Edits to a minibinder against NusB

The target is NusB from Rhodospirillales, a bacterial transcription antitermination protein. Its binding site is mostly helical, with contributions from adjoining loops, and the binder is a 68-residue minibinder with three helices. All structures and changes in binding described here come from computation, not measurement.

Target sequence: MNSSNSDNKKIVGVDRSSARLSAVQALYEIDMTGVSADPVLLEFLKDRWKFHSELTKDDQENCPHIATPNYNLLTKIIRGVSAKQNEIDQIIRPSLSDEWTIERLEVILRAILRAGTFELITFAKVPAKVIINEYVNVARAFFDDNKPSLVNGVLDKISRVVRNAEMKNLSD

Starting design: MIEKIIEDFKKGFKEAKKSKKPKEAFRELLDKIAEVLKKIEDEEERKELRQFLASFFAAAVEYLLKRQ

Predicted complex (target, then binder):
Amino acid sequence: MNSSNSDNKKIVGVDRSSARLSAVQALYEIDMTGVSADPVLLEFLKDRWKFHSELTKDDQENCPHIATPNYNLLTKIIRGVSAKQNEIDQIIRPSLSDEWTIERLEVILRAILRAGTFELITFAKVPAKVIINEYVNVARAFFDDNKPSLVNGVLDKISRVVRNAEMKNLSD
Amino acid sequence: MIEKIIEDFKKGFKEAKKSKKPKEAFRELLDKIAEVLKKIEDEEERKELRQFLASFFAAAVEYLLKRQ
Repeated sequence: MNSSNSDNKKIVGVDRSSARLSAVQALYEIDMTGVSADPVLLEFLKDRWKFHSELTKDDQENCPHIATPNYNLLTKIIRGVSAKQNEIDQIIRPSLSDEWTIERLEVILRAILRAGTFELITFAKVPAKVIINEYVNVARAFFDDNKPSLVNGVLDKISRVVRNAEMKNLSD
Repeated sequence: MIEKIIEDFKKGFKEAKKSKKPKEAFRELLDKIAEVLKKIEDEEERKELRQFLASFFAAAVEYLLKRQ
């Protein structure tokens, strides 16, 4: 029951964690509506907060706000996933159980897996465990069931393929 | 009318906060907003609802993270 924020090292990347969360939101919107990535990115620059105060007006004074996202990371994830979606989906498919296809996943869950996979194949200098934990945390915001565990298992399996050298130190 | 649609979703947001399963309630509302957005042809109304969806998503996540 310690405040998770007493561990200040996890707070240092707040703008990057916000970028990941915002990227999942954008990828959700793109998937659900068919809108292109660039109009969505433009909205993050200007008007995504228009209704936020009205929705949160009854919240406690100390309600945390999503930090301003690291825009460079946000842009890279959204554009990268959009540009490489076929490749990313081909990496995800073998890591799902035989009962599931990527098309049957809830849209938020699909967005999380796509963003996580993109980071794993693109940002070699970011430890795989950091990427995985970040996207498991996004899943925990939206799911009370087994979905965070599914995200962890799928991204871990993917990382063992795409980050073989790094993951050998963590195997078993 | 887009203003009425948005007001109904604001009421839904308040109800979702009181739900026994708020995460599921928010996910369902997000999906409904997105489905309505697909049907809107007027560009200004689409822009406004997309802005609302973005705000809704952020506010829902903030609420849900506070509850952890």

In the starting design, binder helix 1 lies along target Phe51, Glu54 and Leu55. Helix 2 runs from target residues Arg140 to Asp144 across to target Tyr28 and Met32. Helix 3 covers target Gln25, Glu29, the stretch from Asp47 to His52 and the loop holding Ile66.

1. R50M, in helix 3, leaves predicted affinity about the same. The binder's arginine forms salt bridges with target Glu29 and Glu43, whereas the neutral methionine rests against target Val35. The new nonpolar contact may offset the lost charge pairing. The starting design is retained.

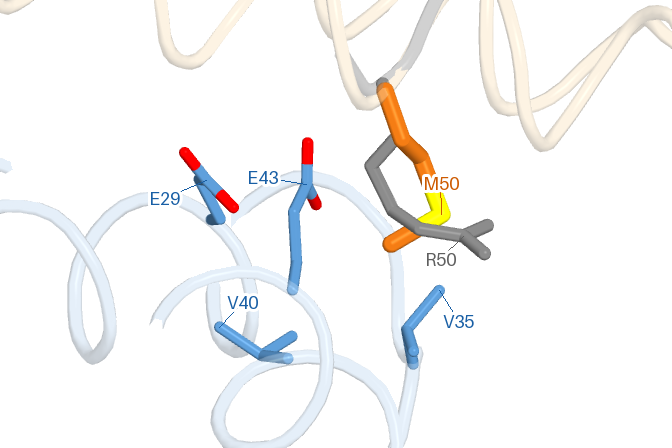
R50M near target Glu29, Val35 and Glu43, with the old side chain in gray, the new one in orange and target residues in blue. Each close-up shows one of several predicted models, with close polar atoms joined by dashes; the text goes by what most predictions agree on, which may be fewer bonds.

2. F57D, in helix 3, is predicted to weaken binding. Binder Phe57 lies against target Gln25 and Phe142. Aspartate hydrogen-bonds to Gln25 but loses Phe142, and that bond probably cannot repay the cost of placing a charge where an aromatic ring sat. The edit is dropped.

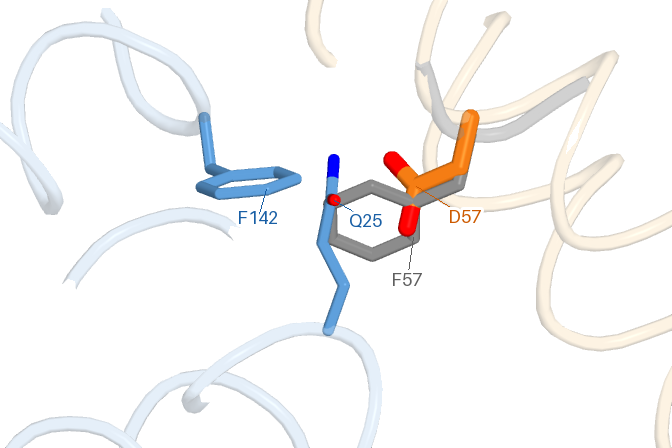
F57D with target Gln25 and Phe142.

3. With A58I, in helix 3, predicted affinity increases. Binder Ala58 contacts only target Trp49, while isoleucine keeps that contact and also reaches target Ile66 in the loop. The larger hydrophobic side chain likely fills space that a methyl group leaves open. This variant becomes the best design so far.

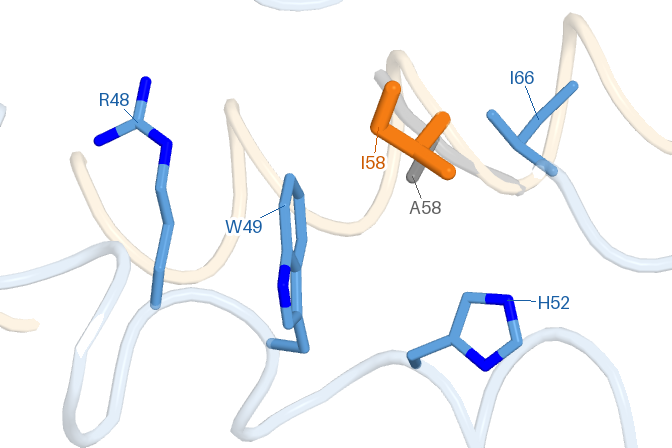
A58I with target Arg48, Trp49, His52 and Ile66.

4. A54V, in helix 3, ranks level with the best design so far. The binder's alanine touches target Arg48, and valine adds target Phe44 and Asp47. There appears to be room for a small branched side chain, but the added contacts bring no evident benefit, and alanine stays.

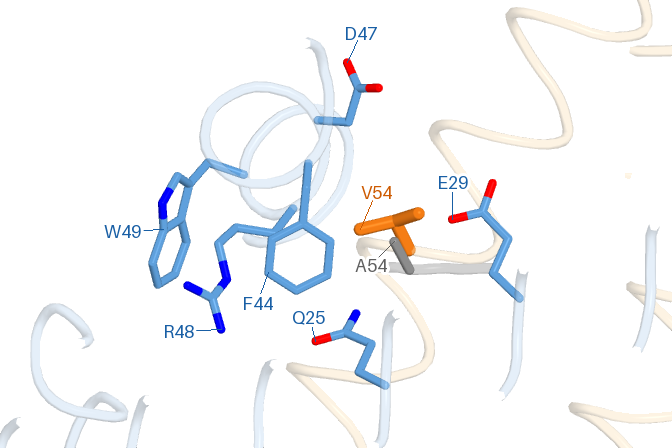
A54V with target Phe44, Asp47 and Arg48.

5. F52I, in helix 3, has no appreciable effect on predicted affinity. Binder Phe52 spans target Phe51 and Leu55, whereas isoleucine meets only Phe51. Elsewhere, binder Lys17 gains a hydrogen bond to the backbone of target Leu55, and binder Lys14 loses its salt bridge with target Asp58. These changes may roughly cancel, and the edit is not kept.

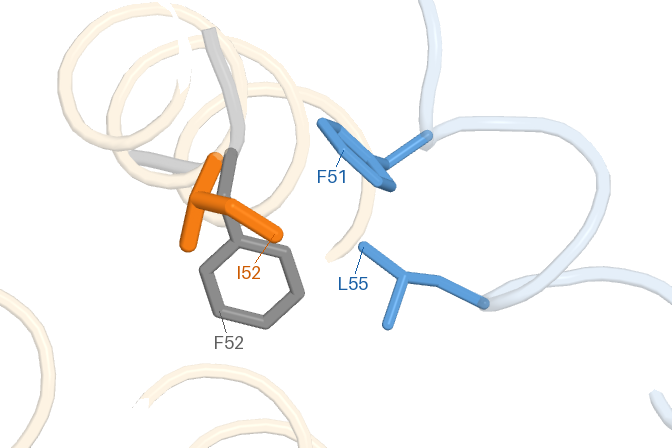
F52I with target Phe51 and Leu55.

6. The combination of F13V, L30V, E48L and F57M, spread over all three helices, ranks worse. Binder Val13 still touches target Leu55, and binder Val30 touches target Tyr28 without the earlier backbone hydrogen bond. Binder Leu48 cannot form the glutamate's salt bridge with target Lys50, and binder Met57 loses target Phe142. That last loss echoes variant 2, but no single edit can be blamed, and all are dropped.

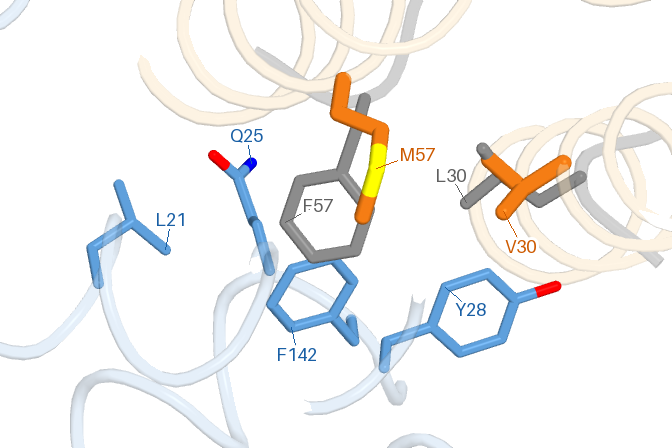
F57M and L30V with target Gln25, Tyr28 and Phe142.

7. R50M, now in the presence of A58I, is predicted to strengthen binding. The binder's arginine pairs with target Glu29 and Glu43, but in this design it also lies close to the positive target Arg48. Methionine gives up both the attraction and the repulsion and contacts target Thr33. Relief of that repulsion, which is not seen in the starting design, may explain the difference from variant 1. The best design so far now carries A58I and R50M.

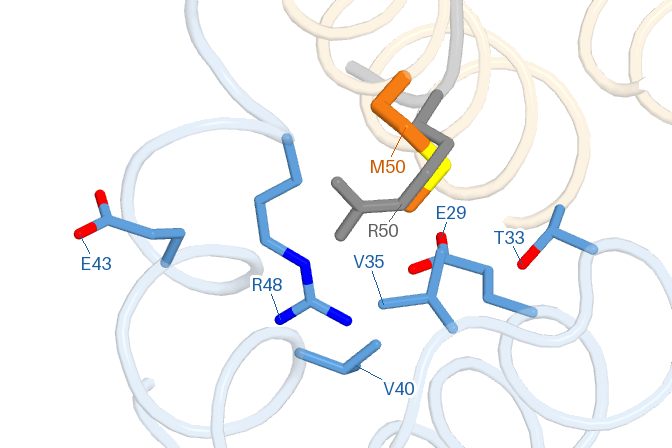
R50M with target Glu29, Thr33, Glu43 and Arg48.

8. Predicted affinity decreases with E62V, late in helix 3. Binder Glu62 hydrogen-bonds to target His52 and the backbone of target Ile66, and lies along the target loop at His65 and Ile66. Valine loses all of this and touches target Val12 instead, probably because it is too short to reach the loop. Glutamate stays.

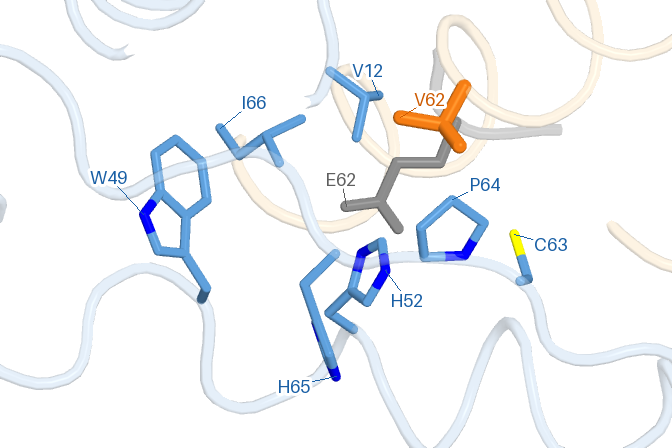
E62V with target Val12, His52, His65 and Ile66.

9. Together, L37N, A54V, F57L and A59L rank far worse. The original binder residues contact the target at Thr33 (from Leu37), Gln25, Asp47 and Arg48 (from Ala54), Gln25, Tyr28 and Phe142 (from Phe57), and Leu55 (from Ala59). The variant cannot be placed reliably on the target, so its contacts are unknown. A54V alone is tolerated in variant 4, which points toward the other edits or their combination. None is kept.

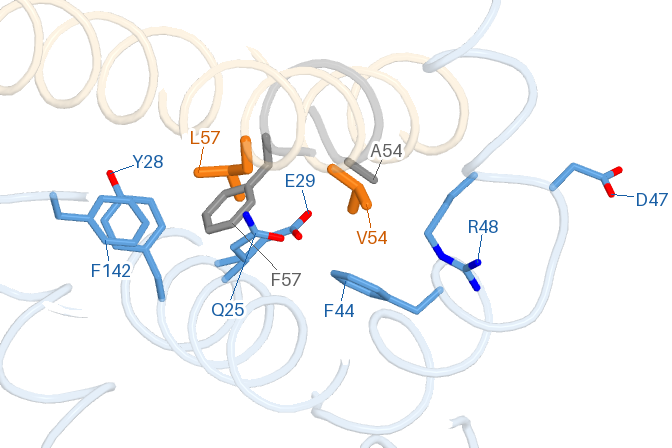
A54V and F57L with target Gln25, Tyr28, Arg48 and Phe142.

10. L30I, in helix 2, is predicted to impair binding. Leucine and isoleucine both sit against target Tyr28 and keep a backbone hydrogen bond with it, so the local contacts do not explain the result. Isoleucine branches closer to the backbone and may fit this helix less well. Leucine is retained.

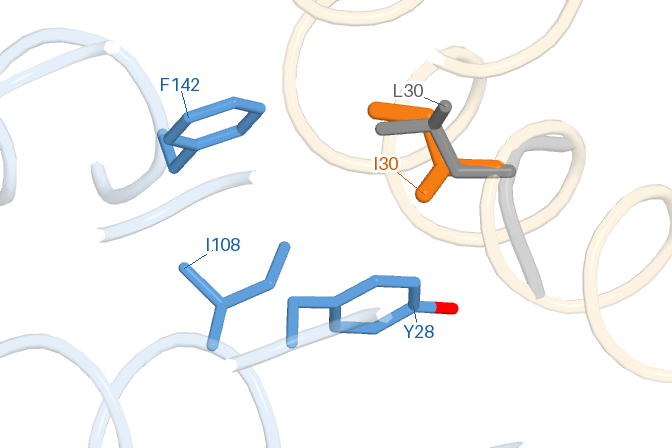
L30I with target Tyr28, Ile108 and Phe142.

11. With K23I, R27E, L53F and A54G, predicted affinity is much lower. In helix 2, binder Lys23 and Arg27 form salt bridges with target Asp144 and Glu106, respectively, and hydrogen-bond to the target backbone at Arg140 and Phe142. Their replacements lose these bonds, and the glutamate only grazes the target. In helix 3, binder Phe53 gains firmer contact with target Tyr28, while binder Gly54 loses target Asp47 and Arg48. The lost charge pairing is a plausible cause, though it is not isolated. The edits are discarded.

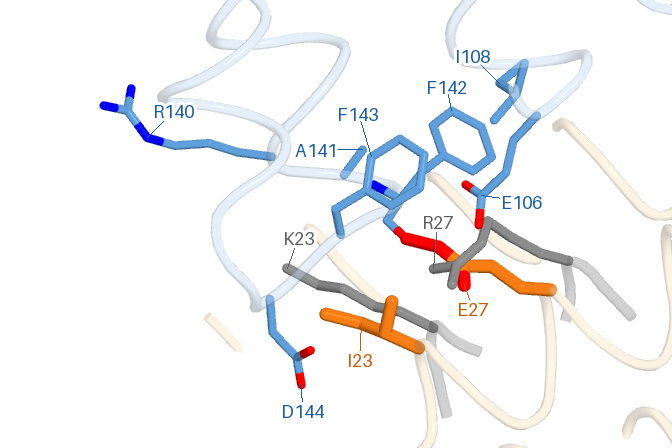
K23I and R27E with target Glu106, Arg140, Phe142 and Asp144.

12. The variant carrying K38A, F56N, I58L and Y63H ranks far worse. Beforehand, binder Lys38 hydrogen-bonds to the backbone of target Met32, binder Phe56 meets target Leu55, binder Ile58 meets target Arg48 and Ile66, and binder Tyr63 skims target Asp59. No dependable arrangement of the new complex emerges. Reduced hydrophobic packing along helix 3 could contribute, but the cause is unresolved, and the edits are dropped.

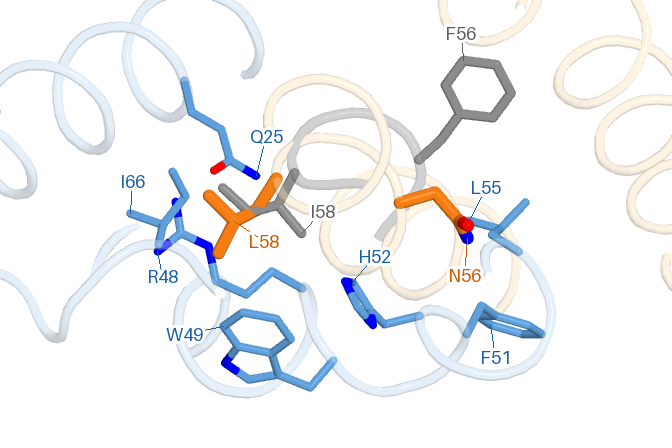
I58L and F56N, laid onto the earlier design's pose, with target Arg48, Trp49, Leu55 and Ile66.

13. K10R, A34Y, A54E and S55H are jointly predicted to weaken binding greatly. Binder Arg10 preserves the salt bridge with target Glu54, and binder Tyr34 extends from target Met32 to Tyr28, Glu29 and Thr33. Glutamate at binder position 54 trades target Gln25, Asp47 and Arg48 for Phe44. Binder His55 touches target Trp49 and Phe51 but lacks the serine's hydrogen bonds to the target backbone between Asp47 and Phe51. Helix 3 may approach too closely here for large side chains, although the edits are not tested separately. None is carried forward.

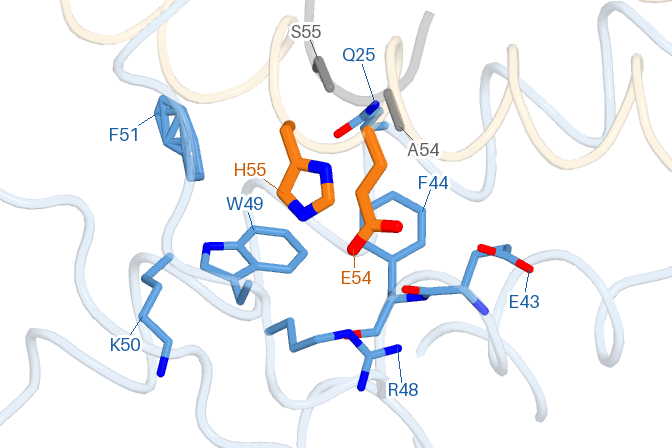
S55H and A54E with target Phe44, Arg48, Trp49 and Phe51.

14. K38R, in helix 2, leaves the ranking essentially unchanged. Both positive residues hydrogen-bond to the backbone of target Met32, and arginine also leans against that residue. They appear interchangeable here, and lysine stays.

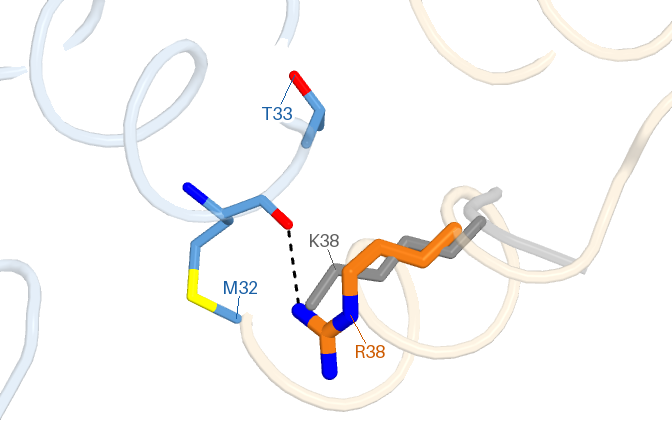
K38R with target Met32 and Thr33.

15. Predicted affinity decreases sharply with L53M, F57H, A59Y and Y63D, all in helix 3. Binder Met53 meets target Tyr28 and Glu29 more fully, and binder Tyr59 adds target Thr56 to the existing Leu55 contact. Binder His57 keeps the phenylalanine's partners but is more polar, while binder Asp63 brings a negative charge near target Asp59. Polarity and repulsion may outweigh the added contacts, but their shares are unknown. The variant is set aside.

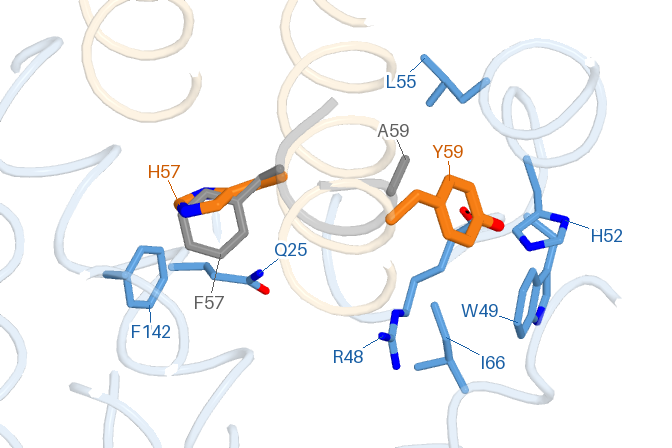
A59Y and F57H with target Gln25, Leu55 and Phe142.

16. With M50R, Q51N, Y63W and K66S, all in helix 3, predicted affinity is higher. Binder Arg50 regains its salt bridges with target Glu29 and Glu43, along with its proximity to target Arg48. Binder Asn51 contacts that same arginine, whereas the glutamine touches target Asp47, Lys50 and Phe51. Binder Trp63, like the tyrosine, only brushes the target, and binder Ser66 settles against target Cys63 and Pro64, in a loop the lysine scarcely reaches. The gain cannot be assigned to one edit, particularly as the opposite change at position 50 helps in variant 7. This becomes the best design so far.

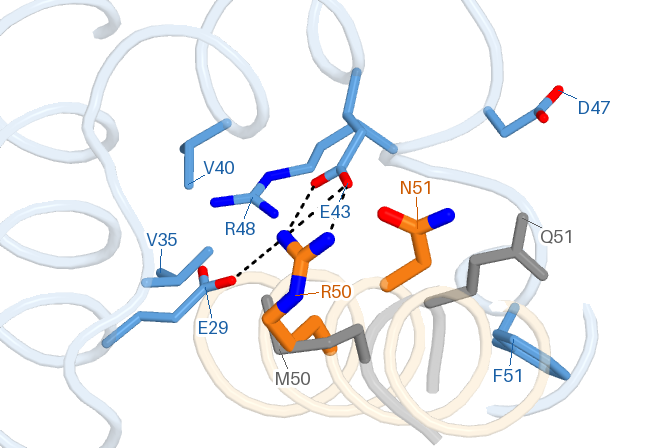
M50R and Q51N with target Glu29, Glu43, Asp47 and Arg48.

17. E62L makes little difference to predicted affinity. Leucine gives up the glutamate's hydrogen bonds to target His52 and Ile66 but still lies along target Pro64, His65 and Ile66. Compared with valine in variant 8, this suggests that reaching the loop matters more than charge or hydrogen bonding. Glutamate is retained.

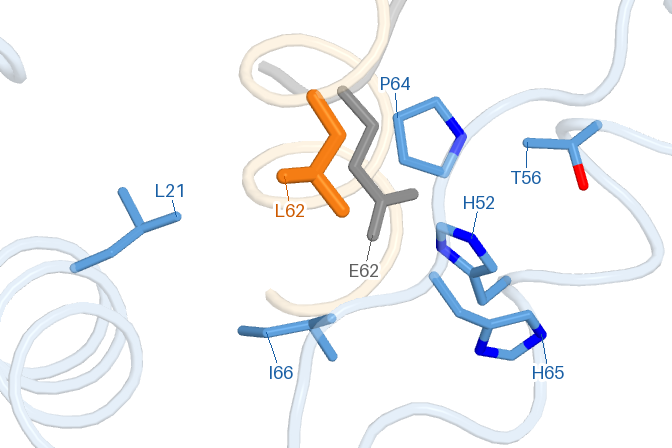
E62L with target His52, Pro64, His65 and Ile66.

The best design overall is variant 16, which differs from the start by Q51N, A58I, Y63W and K66S. It ranks far better than the starting design, and its interface is predicted with confidence.

Final design: MIEKIIEDFKKGFKEAKKSKKPKEAFRELLDKIAEVLKKIEDEEERKELRNFLASFFIAAVEWLLSRQ

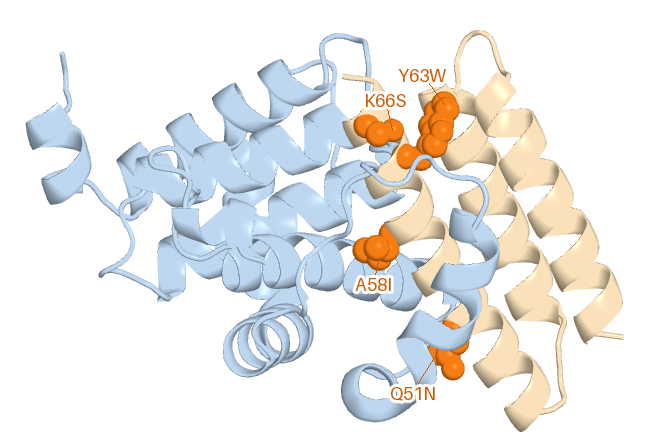
The final complex, with the target in pale blue, the binder in pale orange and side chains that differ from the start as orange spheres.

The predictions favor a hydrophobic center on binder helix 3, with phenylalanine at position 57 against target Gln25 and Phe142, and isoleucine at 58 between target Trp49 and Ile66. Binder position 62 suits a side chain long enough to reach the target loop at His65 and Ile66, either glutamate or leucine. At binder position 30, leucine is preferred against target Tyr28. Binder position 50 accepts arginine or methionine depending on the surrounding sequence, and positions 38, 52 and 54 tolerate the modest changes tried there singly.

With less certainty, because the evidence comes from combined edits, the predictions favor positive residues at binder positions 23 and 27 facing target Asp144 and Glu106, a small residue at binder position 54, and serine at 55 to hydrogen-bond with the target backbone. The same kind of evidence argues against a negative charge near target Asp59. The single edits give the clearest choices to avoid in the binder: aspartate at 57, valine at 62 and isoleucine at 30.